Reading a nanobody's contact surface on a bacterial PepSY domain

The target is a PepSY domain-containing protein from Pseudomonadota, a large group of bacteria. The binder is a nanobody, a single antibody domain that usually grips its target with three loops, CDR1, CDR2 and CDR3. Every structure and every change in binding described here was computed, not measured in a laboratory, so whether any of these designs really binds is unknown.

Target sequence: MKKIQSILMVSMLLGTISVPAMADNDERIYRENRNQYITHDKAREIAIESVGGGYVKHDDVDFEYNRQYGAHFEVEVHGQDGREYEIKIDAKTGKVLYKHQDQ

Starting nanobody: QVQLVESGGGLVQAGGSLRLSCAASGSINSDYDMGWYRQAPGKQRELVAVIIGGRTPWYADSVEGRSTISSDNAKNTVYLQLSSLKPEDTAVYYCNAIPPKRRKRRKGNSYWGQGTQVTVSS

The predicted pose of the binder on its target:
């Protein structure tokens, strides 16, 4: 059952759908500032290249905005070496801000 | 809970072909990343091929052009067709399934089969 996004949060807390809406704050920030940011496809390319090859888990590239990294992409890569990597990429510059091998 | 059963391995002559099958059961659907890893004696496990989210095939360089990954979503089964087999393709081949991502980007919950042996003789 889908709710109209424009319905304010007038509903009771039970009825707020609050939930992770189809477009959360981060997604809205991306859309409103799209010309300042690299694309999800570019972030995907950068993430895969940063670990020497592989594929993005679930083909899922997430834009996030927070105090620690600002506007950035979060990408998990399964490398050709069989290891998993967590990559954070600056959304304006494409710079790899964080790279960690999970296993 | 997901259970993966590989089949189709065996002994084959160099230049031959094999089709590996991975049947999945339990709480699984077409949104999983499903694919194949292999491990030869004394070597690290390596990624071979995957269908990402039930839609997009991806191949490691070592098998590109000699393999085809496909799925039969009605049977929750993924196939790896290997052709032009070489002795260096000898390995235990493992099926792997990864559920759709959750919001937190942590080490994934993944499921592994017990493996099927492929042996390529010269």
């Amino acid at each position: 059952m889908k709710k109209i996004q424009s319905i304010l949060m007038v509903s009771m807390l039970l009825g707020t759908i609050s939930v992770p809406a189809m477009a959360d704050n981060d997604e809205r920030i991306y859309r409103e500032n799209r010309n300042q940011y690299i694309t999800h496809d570019k972030a995907r390319e950068i993430a895969i290249e940063s670990v020497g090859g592989g594929y993005v888990k679930h083909d899922d590239v997430d834009f996030e905005y927070n105090r620690q990294y600002g506007a950035h992409f979060e990408v998990e890569v399964h490398g050709q070496d069989g290891r998993e990597y967590e990559i954070k990429i600056d959304a304006k510059t494409g710079k790899v801000l964080y790279k960690h091998q999970d296993q | 809970q997901v259970q993966l059963v590989e089949s189709g391995g065996g002994l084959v002559q160099a230049g031959g072909s094999l089709r590996l099958s991975c049947a999945a059961s339990g709480s699984i659907n077409s949104d999983y990343d499903m694919g194949w890893y292999r491990q030869a004696p004394g070597k690290q496990r390596e990624l071979v091929a995957v269908i990402i989210g039930g839609r997009t095939p991806w191949y490691a360089d070592s098998v590109e052009g000699r393999s085809t990954i496909s799925s039969d979503n009605a049977k929750n089964t993924v196939y790896l067709q290997l052709s032009s087999l070489k002795p260096e393709d000898t390995a235990v081949y493992y099926c792997n399934a990864i559920p759709p991502k959750r919001r937190k980007r942590r080490k994934g919950n993944s499921y592994w089969g017990q493996g099927t042996q492929v042996t390529v003789s010269s």

Residues are numbered sequentially along each chain as shown, not by an antibody numbering scheme. The site on the target joins a loop running from Gly54 to Asp60 with neighboring strands that carry Asp62, Glu64, Glu76, His78 and Glu84. It is rich in acidic residues, with Tyr55, Lys57 and His58 among them. The nanobody's CDR3 is crowded with lysines and arginines, a natural match in charge. The starting design had no reliable modelled placement on the target, so its contacts could not be read. Each variant below is compared with the parent, the best design so far, and replaces it only if its predicted binding is stronger.

1. The first variant combined W58Q in CDR2 with P100N and K101R in CDR3. Together they were predicted to weaken binding, so the starting design stayed the parent. W58Q traded a large aromatic side chain for a smaller polar one, P100N replaced a rigid proline with a polar residue, and K101R kept the positive charge. Neither design had a dependable pose, so no contact explains the result or singles out a mutation.

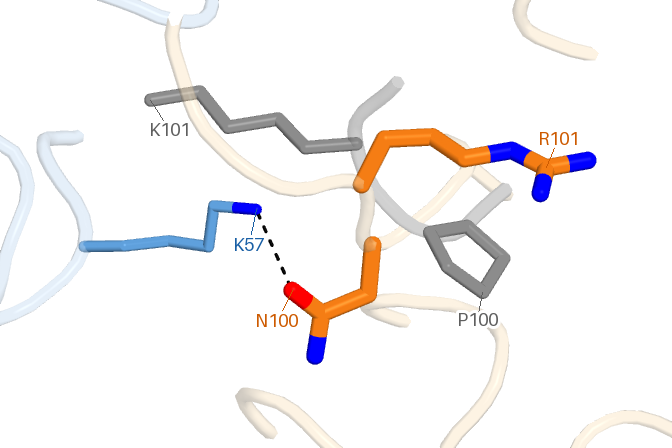
Close-up of K101R and P100N near the target's Lys57, with the old side chains gray, the new ones orange, the target's residues blue, and the old binder laid onto the new pose. Here and below, any dashes link polar atoms that lie close in one sampled model; the description keeps to bonds found in a majority of the models.

2. Next came V50L and W58Y in CDR2, with P100G in CDR3. This variant too was predicted to weaken binding, and the parent was kept. V50L lengthened a nonpolar side chain, W58Y kept an aromatic ring but added a hydroxyl, and P100G swapped the stiffest residue for the most flexible. The extra freedom at position 100 may have cost something, but with no trustworthy pose before or after, that is only a guess.

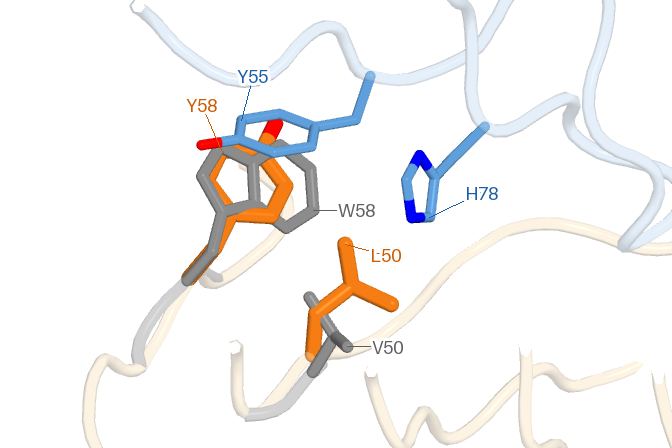
Close-up of W58Y and V50L near the target's Tyr55 and His78, with the old binder laid onto the new pose.

3. I52L in CDR2 was joined by K101R and G108S in CDR3. Binding was again predicted to weaken, leaving the parent unchanged. All three are modest changes: one nonpolar side chain for another, one positive charge for another, and a small hydroxyl where glycine had no side chain. The interface could not be modelled with confidence, so the loss has no visible cause.

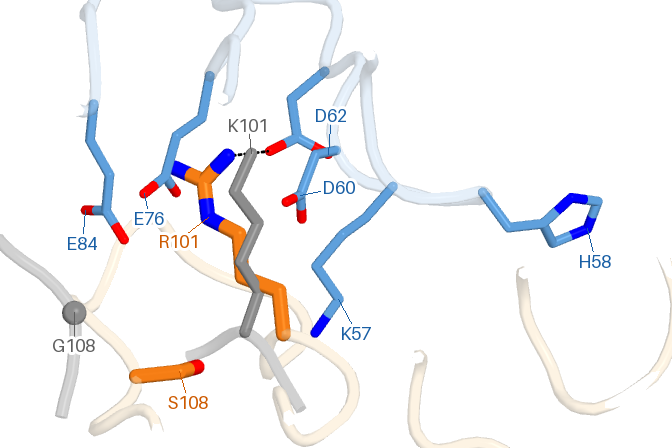
Close-up of K101R and G108S, with the target's Lys57, His58, Asp60, Asp62, Glu76 and Glu84.

4. I52L returned, now with I98D and R105M in CDR3. The combination was predicted to weaken binding and was not carried forward. I98D put a negative charge where a nonpolar side chain had been, and R105M removed a positive one. Both make the loop less positive, which may suit an acidic site poorly, though no reliable contacts were available to test the idea.

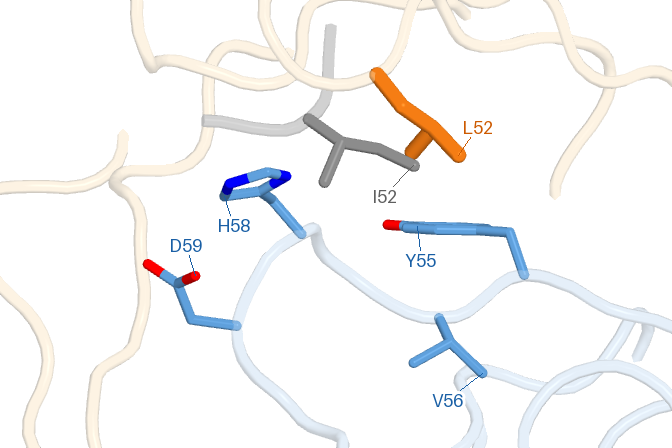
Close-up of I52L, with the target's Tyr55, Val56, His58 and Asp59.

5. D33Q in CDR1 was paired with K101H in CDR3. The pair was predicted to weaken binding, and the parent stood. D33Q replaced an acid with a neutral amide, while K101H replaced lysine with histidine, which is mostly uncharged at neutral pH. Losing a firm positive charge near acidic residues is a plausible reason, but the poses were too uncertain to confirm it.

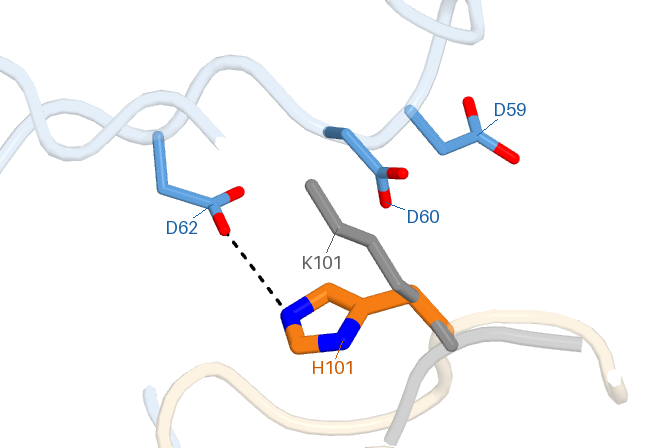
Close-up of K101H near the target's Asp59, Asp60 and Asp62, with the old binder laid onto the new pose.

6. This variant carried D33I in CDR1, with R105N and G108E in CDR3. It was predicted to weaken binding, so the parent remained. D33I turned an acid into a nonpolar residue, R105N gave up a positive charge, and G108E added a negative one. The new glutamate may have been repelled by the target's own acids, although no dependable contacts show this.

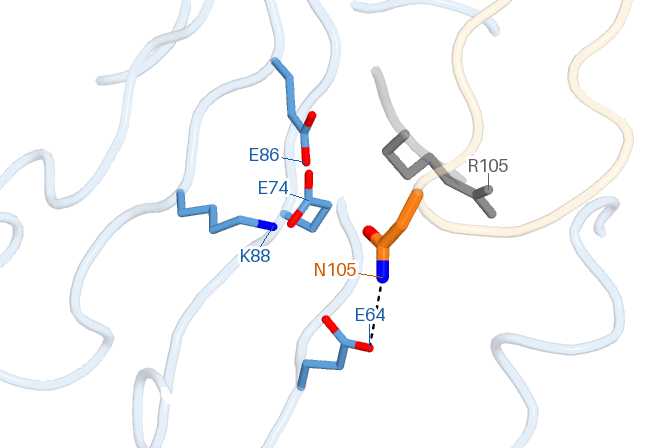
Close-up of R105N near the target's Glu64, Glu74, Glu86 and Lys88, with the old binder laid onto the new pose.

7. Two CDR3 mutations came together here, I98L and G108S. They were predicted to strengthen binding, and the variant became the new parent. It also had a pose clear enough to read. Leu98 lay against the target's Lys57 and His58, and its backbone hydrogen-bonded to His58, while Ser108 made only slight contact with Lys57 and Glu84. A nonpolar side chain appears to suit position 98, but since the earlier contacts are unknown, the gain cannot be divided between the two mutations.

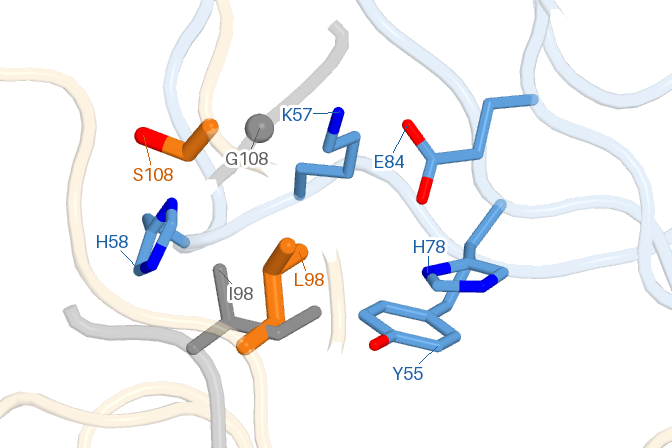
Close-up of I98L and G108S, with the target's Tyr55, Lys57, His58, His78 and Glu84.

8. Y32D in CDR1, W58Q in CDR2 and L98V in CDR3 were made on that parent. The variant was predicted to strengthen binding greatly, and it became the parent in turn. Residue 32 had no steady contact before or after. Trp58 had packed against Gly54, Tyr55 and Gln80; Gln58 lost that packing but kept a side-chain hydrogen bond to the backbone of Gly54. Val98 lost the side-chain packing yet kept its backbone bond to His58. Elsewhere, Asn96 gained a hydrogen bond to His78, and the backbone of Leu47 gained one to Gln80. Slimmer side chains at 58 and 98 may have let the nanobody settle into these contacts, but no variant isolates any of the three mutations.

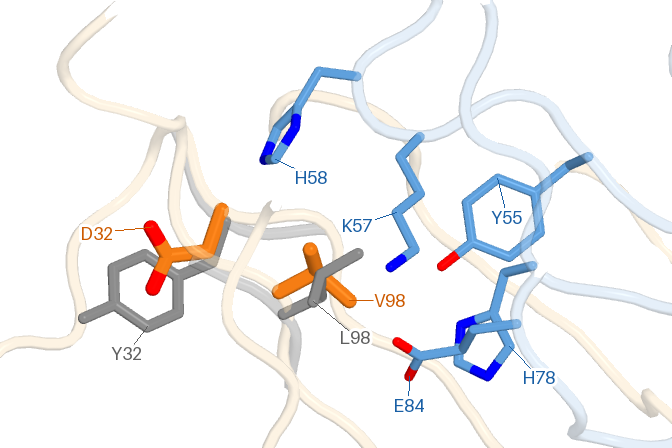
Close-up of L98V and Y32D, with the target's Tyr55, Lys57, His58, His78 and Glu84.

9. N29G in CDR1 and R106E in CDR3 followed. Binding was predicted to weaken greatly, so the parent was retained. Residue 29 touched nothing steadily in either design, and residue 106 only grazed the target's Glu76 in both. The changes appeared elsewhere: Asp33 left His58 for a salt bridge with Lys57, and Tyr37 lost its hydrogen bond to His78. Reversing the charge at 106, close to an acid, may have contributed through repulsion.

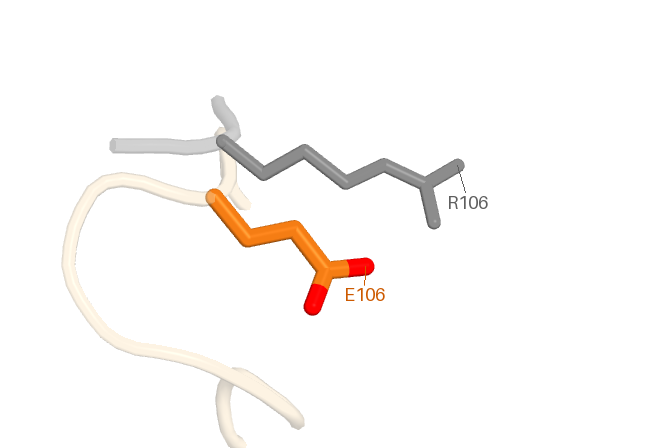
Close-up of R106E, where no target residue is close enough to be drawn.

10. P100N and S110N, both in CDR3, were tried together. The pair was predicted to weaken binding and was set aside. Asn100 still packed on His58 as Pro100 had, and Asn110 kept the hydrogen bond to Glu84 while adding some packing. The losses were at other positions: Asn96 let go of His78, and Lys101 lost its salt bridge with Asp62. Local contacts therefore do not account for the result.

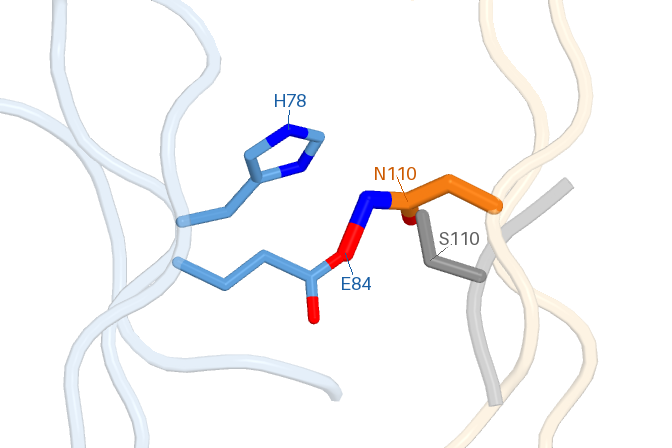
Close-up of S110N, with the target's His78 and Glu84.

11. D31I in CDR1 was combined with P100K in CDR3. A large weakening of binding was predicted, and the parent was kept. Asp31 had only grazed His58, and Ile31 made no steady contact. Pro100 had packed on His58, but Lys100 did not. The whole pose shifted, and Asp33 and Tyr37 lost their bonds to His58 and His78, even as Asp32 gained a salt bridge with Lys57. A long charged side chain may simply be a poor substitute for compact proline here.

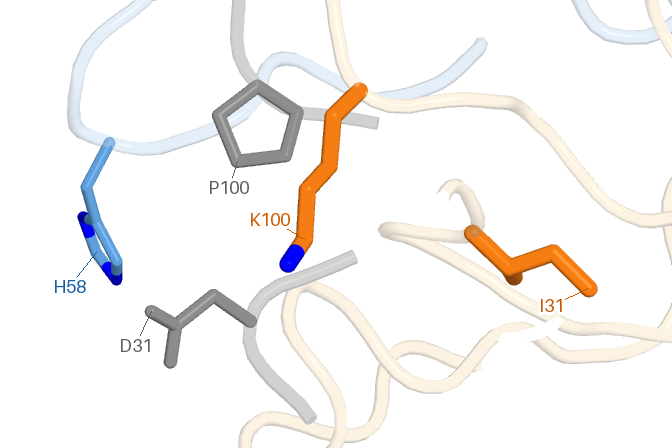
Close-up of P100K and D31I, with the target's His58.

12. I52V in CDR2 and N96G in CDR3 came next. Together they were predicted to weaken binding greatly, so neither was carried forward. Ile52 had packed on Tyr55, His58 and Asp59; the shorter Val52 kept the first two. Asn96 had both bonded to and packed on His78, and Gly96 did neither, most likely because glycine has no side chain to offer. Tyr37 and Gln58 also lost hydrogen bonds to the target's backbone.

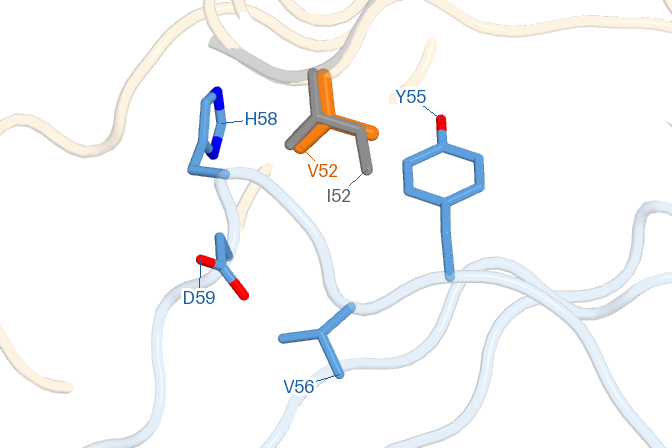
Close-up of I52V, with the target's Tyr55, Val56, His58 and Asp59.

13. This variant held I28T in CDR1, R55K in CDR2 and S110R in CDR3. It was predicted to weaken binding greatly, and the parent stayed in place. Residues 28 and 55 had no steady contacts in either design. Arg110 looked like an improvement, replacing one hydrogen bond to Glu84 with a salt bridge and adding bonds to His78 and to the backbone of Gly82 and Gln103. Meanwhile Lys107 lost its packing on Asp102, and Ser108 its backbone bond to Glu76. The larger side chain may have disturbed its neighbors, but the contacts do not settle it.

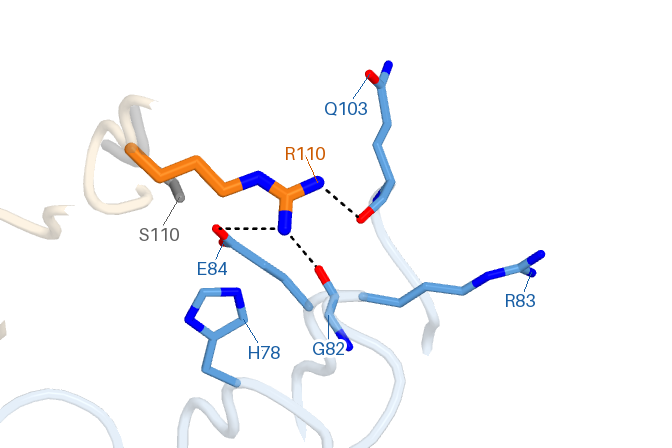
Close-up of S110R, with the target's His78, Gly82, Arg83, Glu84 and Gln103.

14. D33A in CDR1 was joined by N109P and S110R in CDR3. Binding was predicted to weaken, and the parent was unchanged. Asp33 had packed on Tyr55 and His58 and bonded to the backbone of His58; Ala33, with no polar group in its side chain, could not keep that bond. Residue 109 had no steady contact either way. Arg110 again formed a salt bridge with Glu84, but Tyr37 lost its contacts with His78.

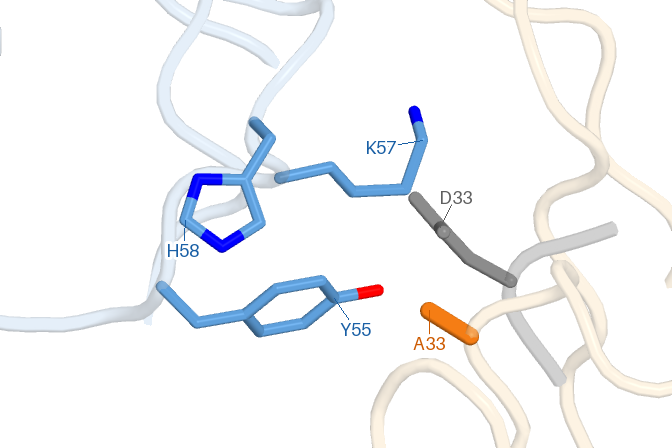
Close-up of D33A, with the target's Tyr55, Lys57 and His58.

15. P100I and R105K were both placed in CDR3. The result was a large predicted weakening, leaving the parent as it was. Pro100 had packed on His58, while Ile100 merely grazed Lys57. Lys105 did better locally than Arg105, turning a glancing contact with Glu64 into a salt bridge. Yet Asn96 lost His78 and Leu47 lost its backbone bond to Gln80, so the new salt bridge did not make up for what changed elsewhere.

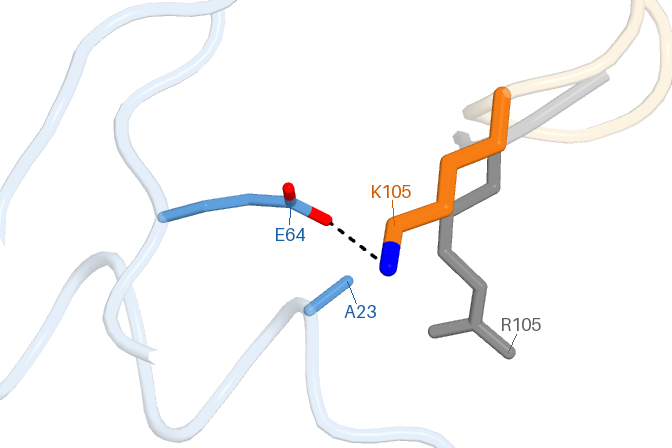
Close-up of R105K, with the target's Ala23 and Glu64.

16. V50E in CDR2 was combined with V98P and R105I in CDR3. This variant was predicted to weaken binding greatly and was not adopted. In the parent, Val50 packed on Tyr55, the backbone of Val98 bonded to His58, and Arg105 grazed Glu64. The variant had no reliable pose, so none of these contacts can be traced. Putting a charge where Val50 had packed on an aromatic ring is one likely problem, but the three mutations cannot be separated.

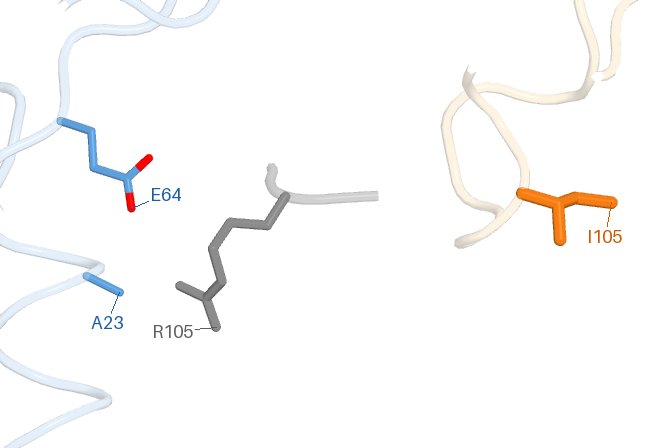
Close-up of R105I near the target's Ala23 and Glu64, with the variant laid onto the earlier design's pose.

The best design overall was the variant from paragraph 8. It differs from the start by Y32D, W58Q, I98V and G108S, and its predicted binding is far stronger. Its modelled interface deserves only moderate confidence.

Final nanobody: QVQLVESGGGLVQAGGSLRLSCAASGSINSDDDMGWYRQAPGKQRELVAVIIGGRTPQYADSVEGRSTISSDNAKNTVYLQLSSLKPEDTAVYYCNAVPPKRRKRRKSNSYWGQGTQVTVSS

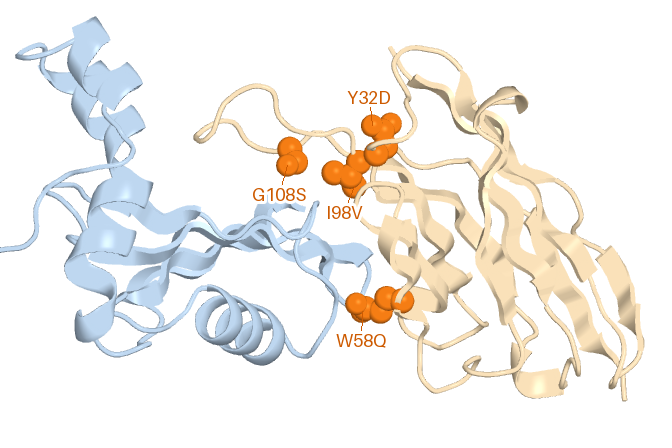
The whole final complex, with the target pale blue, the binder pale orange, and the side chains that differ from the start shown as orange spheres.

What does this target want from a binder? The predictions favor positive charge in CDR3 facing the acidic patch. In the final model, Lys101 pairs with Asp62 and Glu76, and Lys104 with Asp26. Arginine or histidine at 101 appeared only in weaker combinations, and 104 was never varied. More charge is not automatically better, however: Arg110 and Lys105 each gained a salt bridge in variants that were predicted to bind less well.

Around Tyr55, His58 and His78, the predictions favor a close, modest fit. Val50 and Ile52 supply nonpolar packing, Asn96 and Tyr37 reach His78, and Asp33 holds the backbone of His58. Every variant that altered one of these positions and left a readable pose lost contacts there or nearby. Position 98 seems to want a modest nonpolar residue, since leucine and then valine came with gains, while aspartate and proline came with losses. Proline at 100 is worth keeping, as asparagine, glycine, lysine and isoleucine all came with losses. Serine at 108 is compatible with the best design, where it bonds to Glu76, whereas glutamate there appeared in a weaker one. Glutamine at 58 is less certain, because it featured in both a losing and a winning combination.

The things to avoid are added negative charge in CDR3 and swaps that gain one contact by unsettling its neighbors. Most mutations were tried in company, so these are leanings to test one at a time, not rules.